# Nanobody design against a Chryseobacterium DUF7683 domain-containing protein

Target, DUF7683 domain-containing protein (possibly a single domain): MKIVRVIEEFRKEDDYLVKEYILNIDPEKILATLDDLILSDDDYPDEIYDSYFLSKSQLKKLVPFMTEGINPNMDKFIYQLSCYEDNG

Starting nanobody, numbered sequentially: QVQLQESGGGLEQPGGSLRLSCATSGVLYNIRAMGWYRQAPGKQRELVATFFTTSDPQYADFVEGRFTISRDNAKNTVYLQMNGLRPEDTAVYYCHALQRERLRRYSEDYWGQGTQVTVSS

Structure prediction before any mutation:
């Protein structure tokens, strides 16, 4: 099973997903990087399969793990840490 | 998986009020939208009111300020306060949630069983 981890960029106006930014990161590094991340009750530290809203400071901490640059606009967009299974 | 249960429907007179409730169970994280739709006999299901997690509530034009959607995060419950009821509000009212599924690239719709609202003519 291959997990693709992303930062999702949603337009605040209508919650439209406008872009996904690929992250090269695993769960251990996510938790080490985002030490304020609270996992949902049934999402385990070696999984992190749910989506989580990112603060501006959390987003900035993830920049080193991004495969392309991001110019965040927290006035117009909402950002989530998320993932999906890549089936090929 | 989110499960939704509506309550609070019933029979009312024109000008009356009802408060609908939607209790949620299961995992509540990753809810993108939550709100209410309605379907009258022979008509298509239509939006009434919804919260997006990132914005103020949105209402259909026919609501005309008569209904108010609200949320009690402590109880994981969404409400629809319906005032100034009219016969054309008669319909089955469905709770709706849009939730991102784990390990999927898209969100899925979840629907309650519906609660009947009848406003006498």
């Amino acid at each position: 099973m291959k997990i693709v981890r992303v930062i999702e960029e949603f337009r605040k106006e209508d919650d439209y997903l406008v872009k996904e930014y690929i992250l090269n990161i695993d769960p251990e590094k996510i938790l080490a990087t985002l030490d304020d991340l609270i996992l949902s009750d049934d999402d385990y530290p070696d999984e992190i399969y749910d989506s989580y809203f990112l603060s501006k400071s959390q987003l900035k901490k993830l920049v080193p793990f991004m495969t392309e640059g991001i110019n965040p606009n927290m006035d117009k967009f909402i950002y989530q840490l998320s993932c999906y299974e890549d089936n090929g | 998986q989110v499960q939704l249960q509506e309550s609070g429907g019933g029979l009312e007179q024109p000008g009356g009020s009802l408060r609908l409730s939607c209790a949620t169970s299961g995992v509540l994280y990753n809810i993108r939208a939550m709100g209410w739709y309605r379907q009258a006999p022979g008509k298509q299901r239509e939006l009434v009111a919804t919260f997006f997690t990132t914005s103020d509530p949105q209402y259909a034009d026919f609501v005309e300020g008569r209904f108010t959607i609200s949320r009690d995060n402590a109880k994981n419950t969404v409400y629809l306060q319906m005032n100034g009821l009219r016969p054309e509000d008669t319909a089955v009212y469905y709770c709706h949630a849009l939730q991102r599924e784990r390990l999927r690239r898209y969100s899925e719709d979840y629907w309650g069983q519906g609660t009947q609202v009848t406003v006498s003519s």

All structures and outcomes here were computed rather than measured experimentally.

## Round 1

Swapping L to V at position 103 and R to T at position 105, in the binder's CDR3, was expected to lower affinity. Neither this variant nor the start could be placed reliably on the target, so contacts offered no explanation. The start remained the working design.

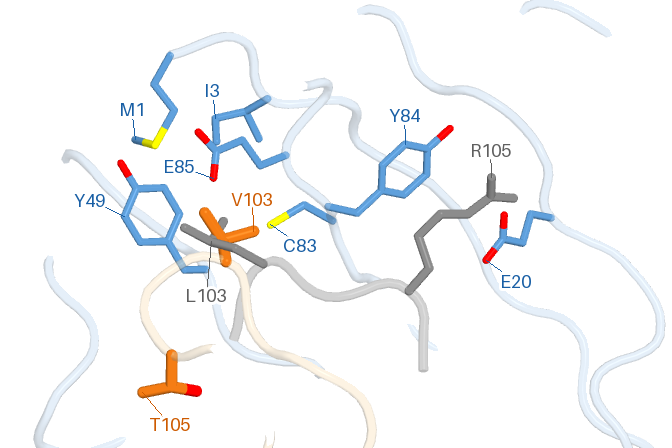
L103V and R105T near target E20, Y49 and Y84, with old side chains gray, new ones orange and target residues blue. Only one of the repeated predictions is pictured each time, with dashes for its possible hydrogen bonds; the discussion ignores those that don't recur across predictions.

## Round 2

Per the model, binding moved downward after R to Y at position 32 (CDR1) and L to F at position 103. Again there was no dependable complex to interpret, and both swaps were dropped.

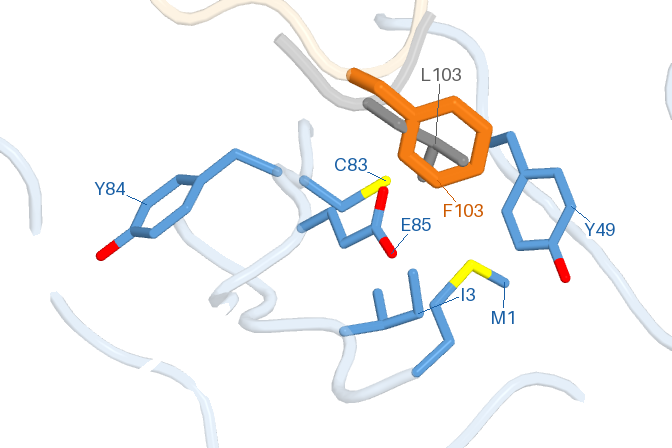
L103F near target I3, Y49 and Y84.

## Round 3

For predicted binding, S to Y at position 107 (CDR3) was an improvement, and it was kept. The binder now took a defined position, with Y107 grazing target E8, F10 and Q80. The larger ring may have helped it settle on these strands, though such light contact explained little.

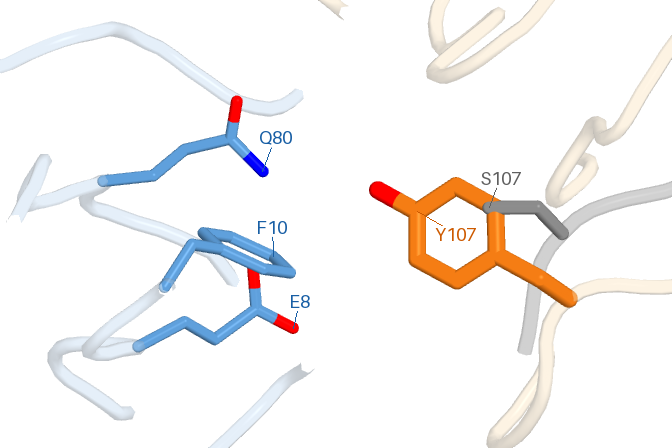
S107Y near target E8, F10 and Q80.

## Round 4

Swapping R to N at position 32 and R to Q at position 105 was expected to lower affinity sharply. Binder R32 had rested on target F10 and held D15 by a salt bridge and a hydrogen bond to its backbone. Binder R105 had paired with target E20 and lain against Y84. Shorter, neutral amides cannot form salt bridges, which may explain why the variant had no reliable placement. It was discarded.

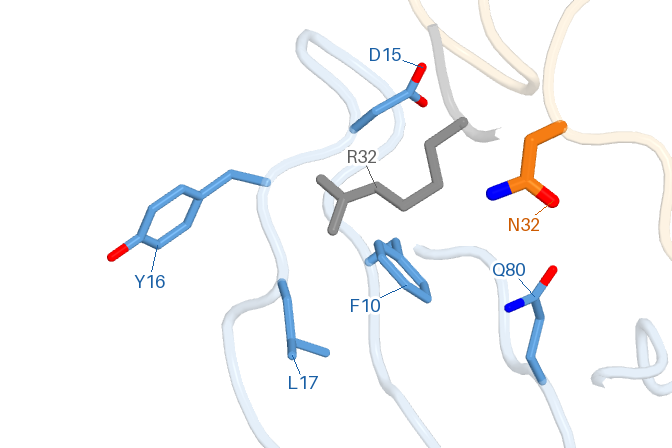
R32N near target F10 and D15.

## Round 5

Modelled binding fell after T to G at position 53 (CDR2) and Y to N at position 107. The binder gave up T53's hydrogen bond to target D15 and the newly added ring, and its placement became uncertain. The two effects could not be separated, and neither swap was kept.

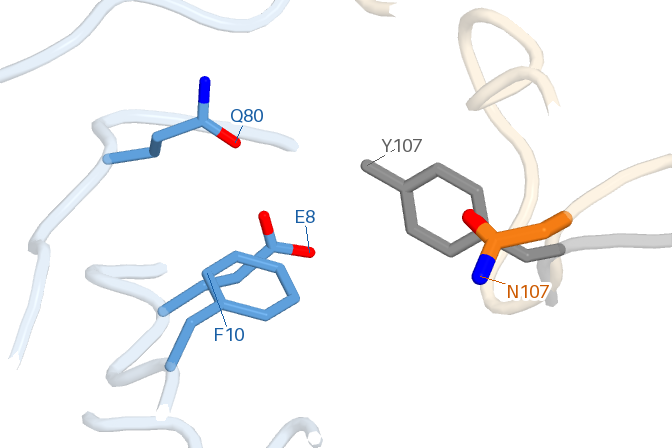
Y107N near target E8, F10 and Q80.

## Round 6

In CDR3, R to S at position 100 with R to N at position 105 was a large step backward in predicted binding. Binder R100 had formed a salt bridge with target E8 and hydrogen bonds to S51 and S82. Removing both arginines probably left target E8 and E20 without charged partners. No clear complex formed, and the working design stood.

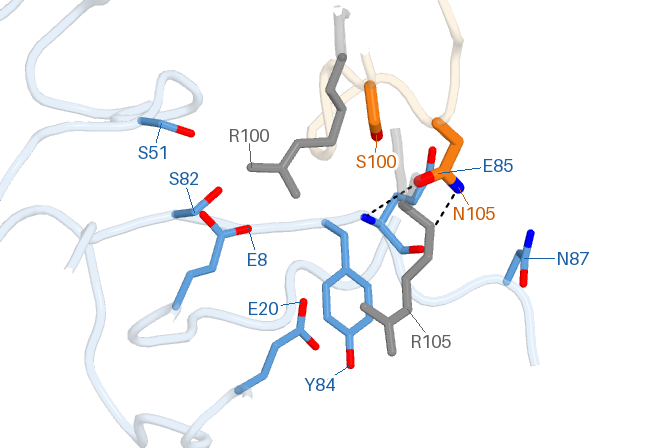
R100S and R105N near target E8, E20, S82 and Y84.

## Round 7

Swapping R to F at position 32 and R to T at position 100 was expected to weaken binding greatly. Neither replacement could reproduce the salt bridges to target D15 and E8, a plausible reason why the binder found no settled position. Both were dropped.

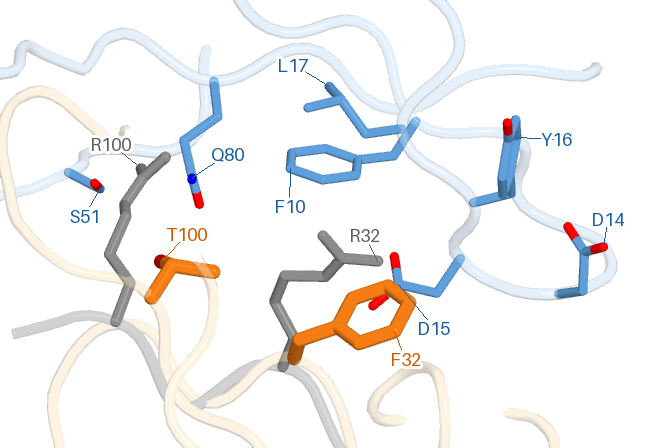
R32F and R100T, overlaid on the earlier pose, near target F10, D15 and S51.

## Round 8

Per the model, binding moved upward after Q to N at position 58 (CDR2) and R to K at position 100. Binder Q58 had hydrogen-bonded to the backbone of target E13, whereas N58 made no lasting contact. Binder K100 lost the links to target E8 and S51, kept the bond to S82 and added one to the C83 backbone. Lysine may have fitted this strand better while preserving the charge, but neither swap was tested alone. Both were carried forward.

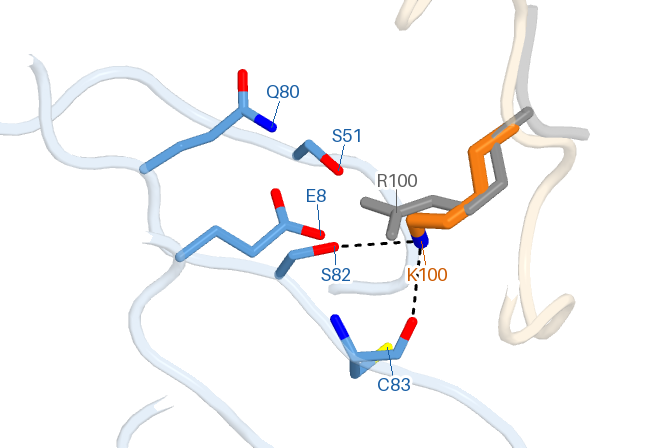
R100K near target E8, S82 and C83.

## Round 9

For computed binding, F to I at position 52 (CDR2) with R to M at position 104 (CDR3) was neither a gain nor a loss. Binder I52 still leaned on target D15 but no longer on D14. Binder M104, like the arginine, only brushed target C83 and Y84, suggesting that this charge mattered little. The working design was unchanged.

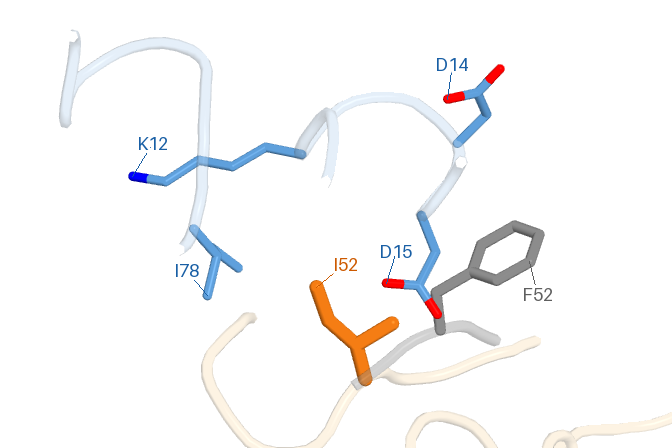
F52I near target D14 and D15.

## Round 10

Swapping R to S at position 105 was expected to lower affinity. Serine still touched target Y84 but lost the hydrogen bond to it and the salt bridge with E20. Elsewhere, binder Y29 and F52 lost contact with target D50 and D14, respectively. This single swap, which was not kept, gave the cleanest evidence that a long, positive side chain suited position 105.

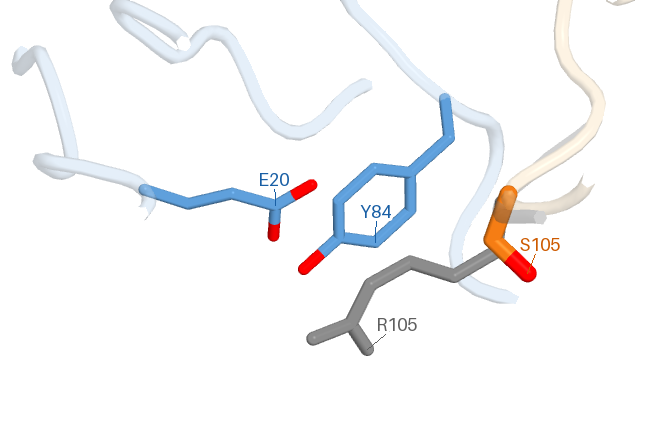
R105S near target E20 and Y84.

## Round 11

Modelled binding dropped steeply after R to L at position 104 and R to E at position 105. The variant could not be placed confidently and was discarded. Because binder R104 had only skimmed the target, the likelier cause was E105, which put a negative charge where arginine had paired with target E20.

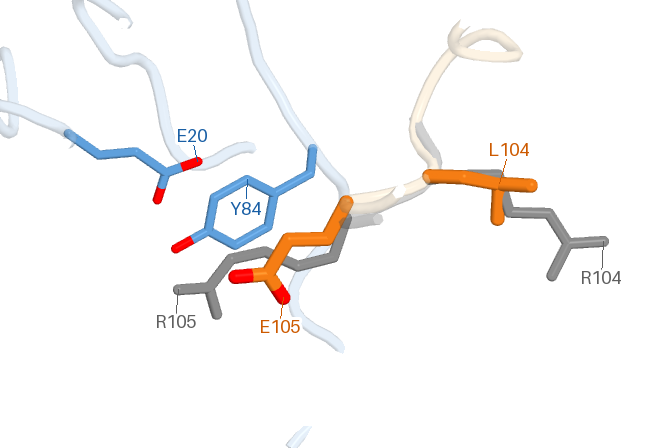
R104L and R105E near target E20 and Y84.

## Round 12

In predicted binding, F to Y at position 52 with K to S at position 100 was a major setback, and neither was kept. No reliable complex emerged. Serine was probably too short for lysine's bonds to target S82 and C83, while tyrosine's hydroxyl may have crowded target D14 and D15, where phenylalanine had sat.

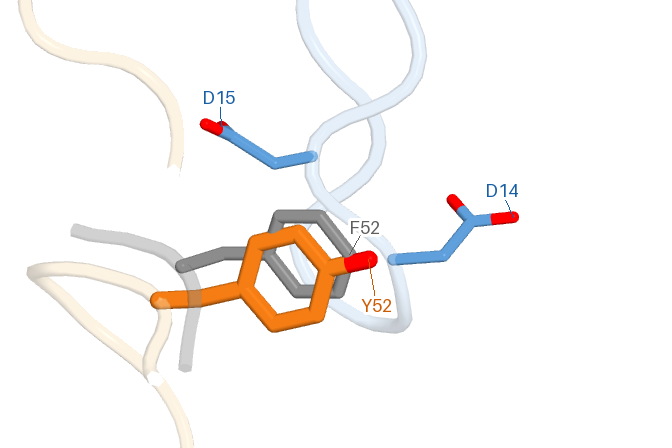
F52Y, overlaid on the earlier pose, near target D14 and D15.

## Round 13

Swapping A to I at position 33 (CDR1) and T to E at position 54 (CDR2) was expected to raise affinity greatly. Alanine had made no steady contact, but isoleucine reached target D15. Glutamate kept threonine's contact with target I78 and added packing and a salt bridge with K12. Nearby, binder T53 gained a backbone hydrogen bond to target D15 and contact with I78, and binder S55 bonded to the backbone of target K12. Added bulk and charge pairing could each have contributed, and both swaps joined the working design.

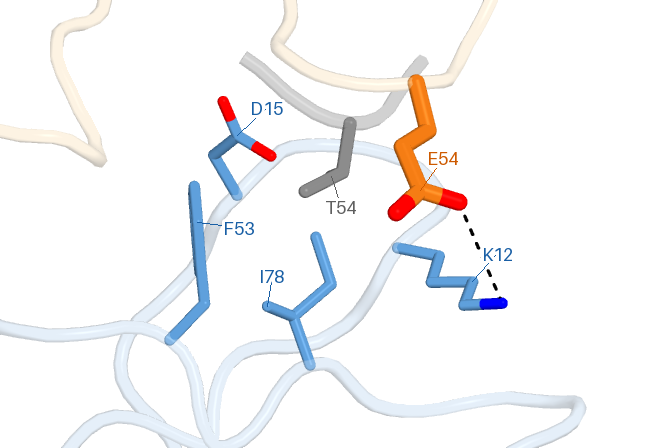
T54E near target K12 and I78.

## Round 14

Per the model, binding rose after R to K at position 32 and T to G at position 53, and both were kept. Binder R32 had by now only grazed target D15, whereas K32 formed a salt bridge with target D50, bonded to the S51 backbone and lay against F53. Glycine gave up threonine's contacts with target D15 and I78 and just brushed target F53.

The binder also shifted. Its I33 moved from target D15 to F10 and F53, and its framework Y37 bonded to the backbone of target D14. Binder F52 and E54 stopped packing against target D14 and K12, respectively. The same glycine had been in a losing pair in round 5, so its effect may have depended on context or been masked by the accompanying swap.

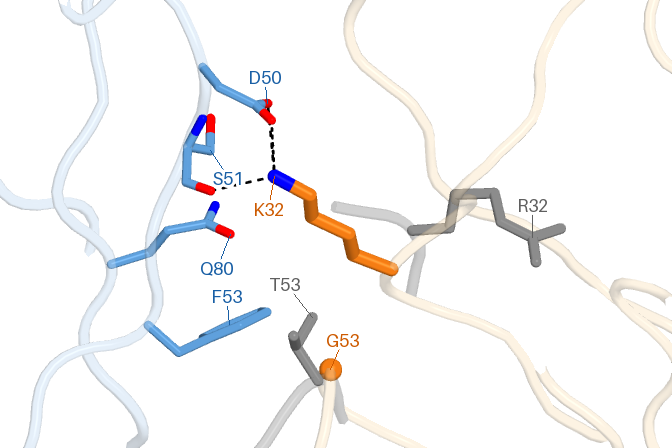
R32K and T53G near target D50, S51 and F53, with the old binder overlaid on the new pose.

## Round 15

For predicted binding, N to S at position 30 (CDR1) with D to I at position 56 (CDR2) was a step forward. Position 30 made no steady contact before or after. Binder I56 settled against target I78, which aspartate had not engaged. That hydrophobic contact was the likelier source of the gain, although it was not tested alone. Both swaps were retained.

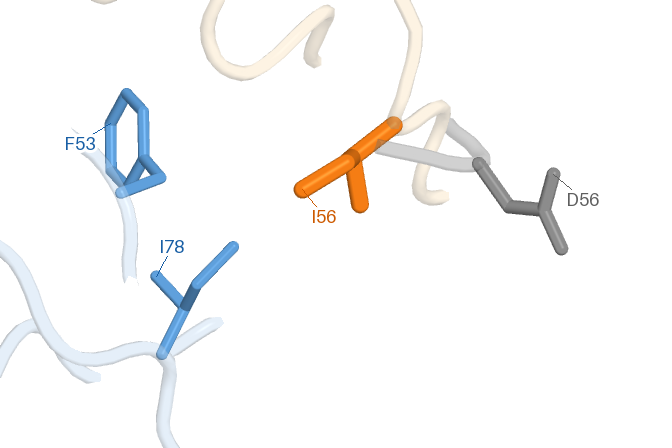
D56I near target F53 and I78.

## Round 16

Swapping L to I at position 103 was expected to leave affinity about the same. Both isomers rested on target Y49 and made a backbone-to-backbone hydrogen bond with E85. Isoleucine's extra packing against target I3 and E85 brought no evident benefit, so leucine stayed.

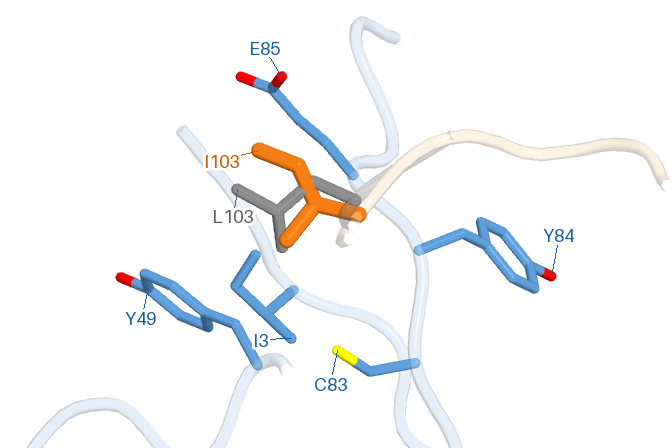
L103I near target I3, Y49 and E85.

## Round 17

Modelled binding moved downward after K to R at position 32 and Y to N at position 107. Arginine bonded to the backbone of target S51 but lost lysine's salt bridge with D50 and contact with F53. Binder Y107 had by now been hydrogen-bonding to target E8 and Q80 and lying across E8, F10 and L17, which asparagine only grazed. A new salt bridge between binder K100 and target E8 apparently did not compensate, and both swaps were dropped.

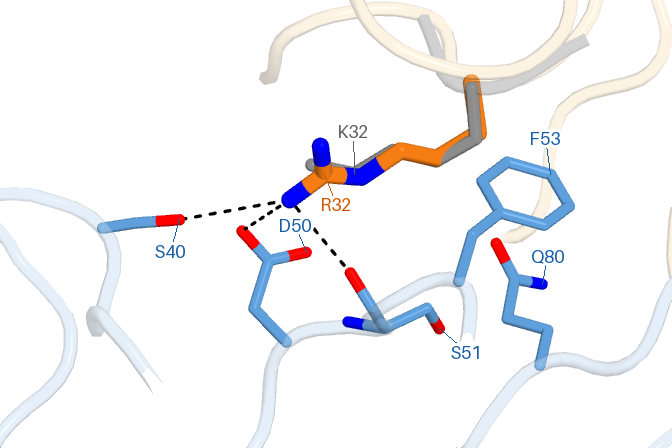
K32R near target D50, S51 and F53.

## Final design

The best design came from round 15 and was predicted to bind far better than the start, with a confidently modelled interface. It carried S30, K32, I33, G53, E54, I56, N58, K100 and Y107.

Final sequence: QVQLQESGGGLEQPGGSLRLSCATSGVLYSIKIMGWYRQAPGKQRELVATFFGESIPNYADFVEGRFTISRDNAKNTVYLQMNGLRPEDTAVYYCHALQKERLRRYYEDYWGQGTQVTVSS

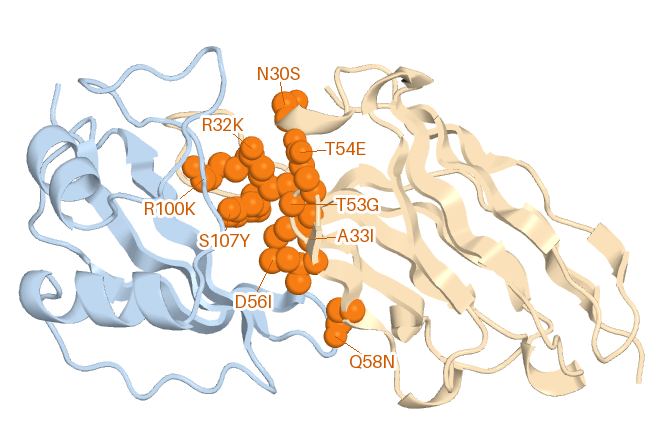
The final complex, with the target pale blue, the binder pale orange and side chains that differ from the start as orange spheres.

## What this target wants

The predictions favored positive binder residues facing the target's acids: K32 at D50, R105 at E20, and the never-varied R102 at D42 and D50. They also favored a long, basic side chain at binder position 100, where lysine bonded to target S82 and C83.

Nonpolar packing complemented these charges. Binder I33, F52, I56 and L98 together covered target F10, F53 and I78, and either leucine or isoleucine at position 103 suited target Y49. Binder Y107 offered a ring to target F10 and L17 and hydrogen bonds to E8 and Q80. Binder Y37, L47, T50 and N58 held the target's K12 to D15 loop.

The predictions argued most directly against a neutral or acidic residue at binder position 105. Uncharged residues at 32 or 100 and asparagine at 107 also fared poorly, though only ever in paired swaps.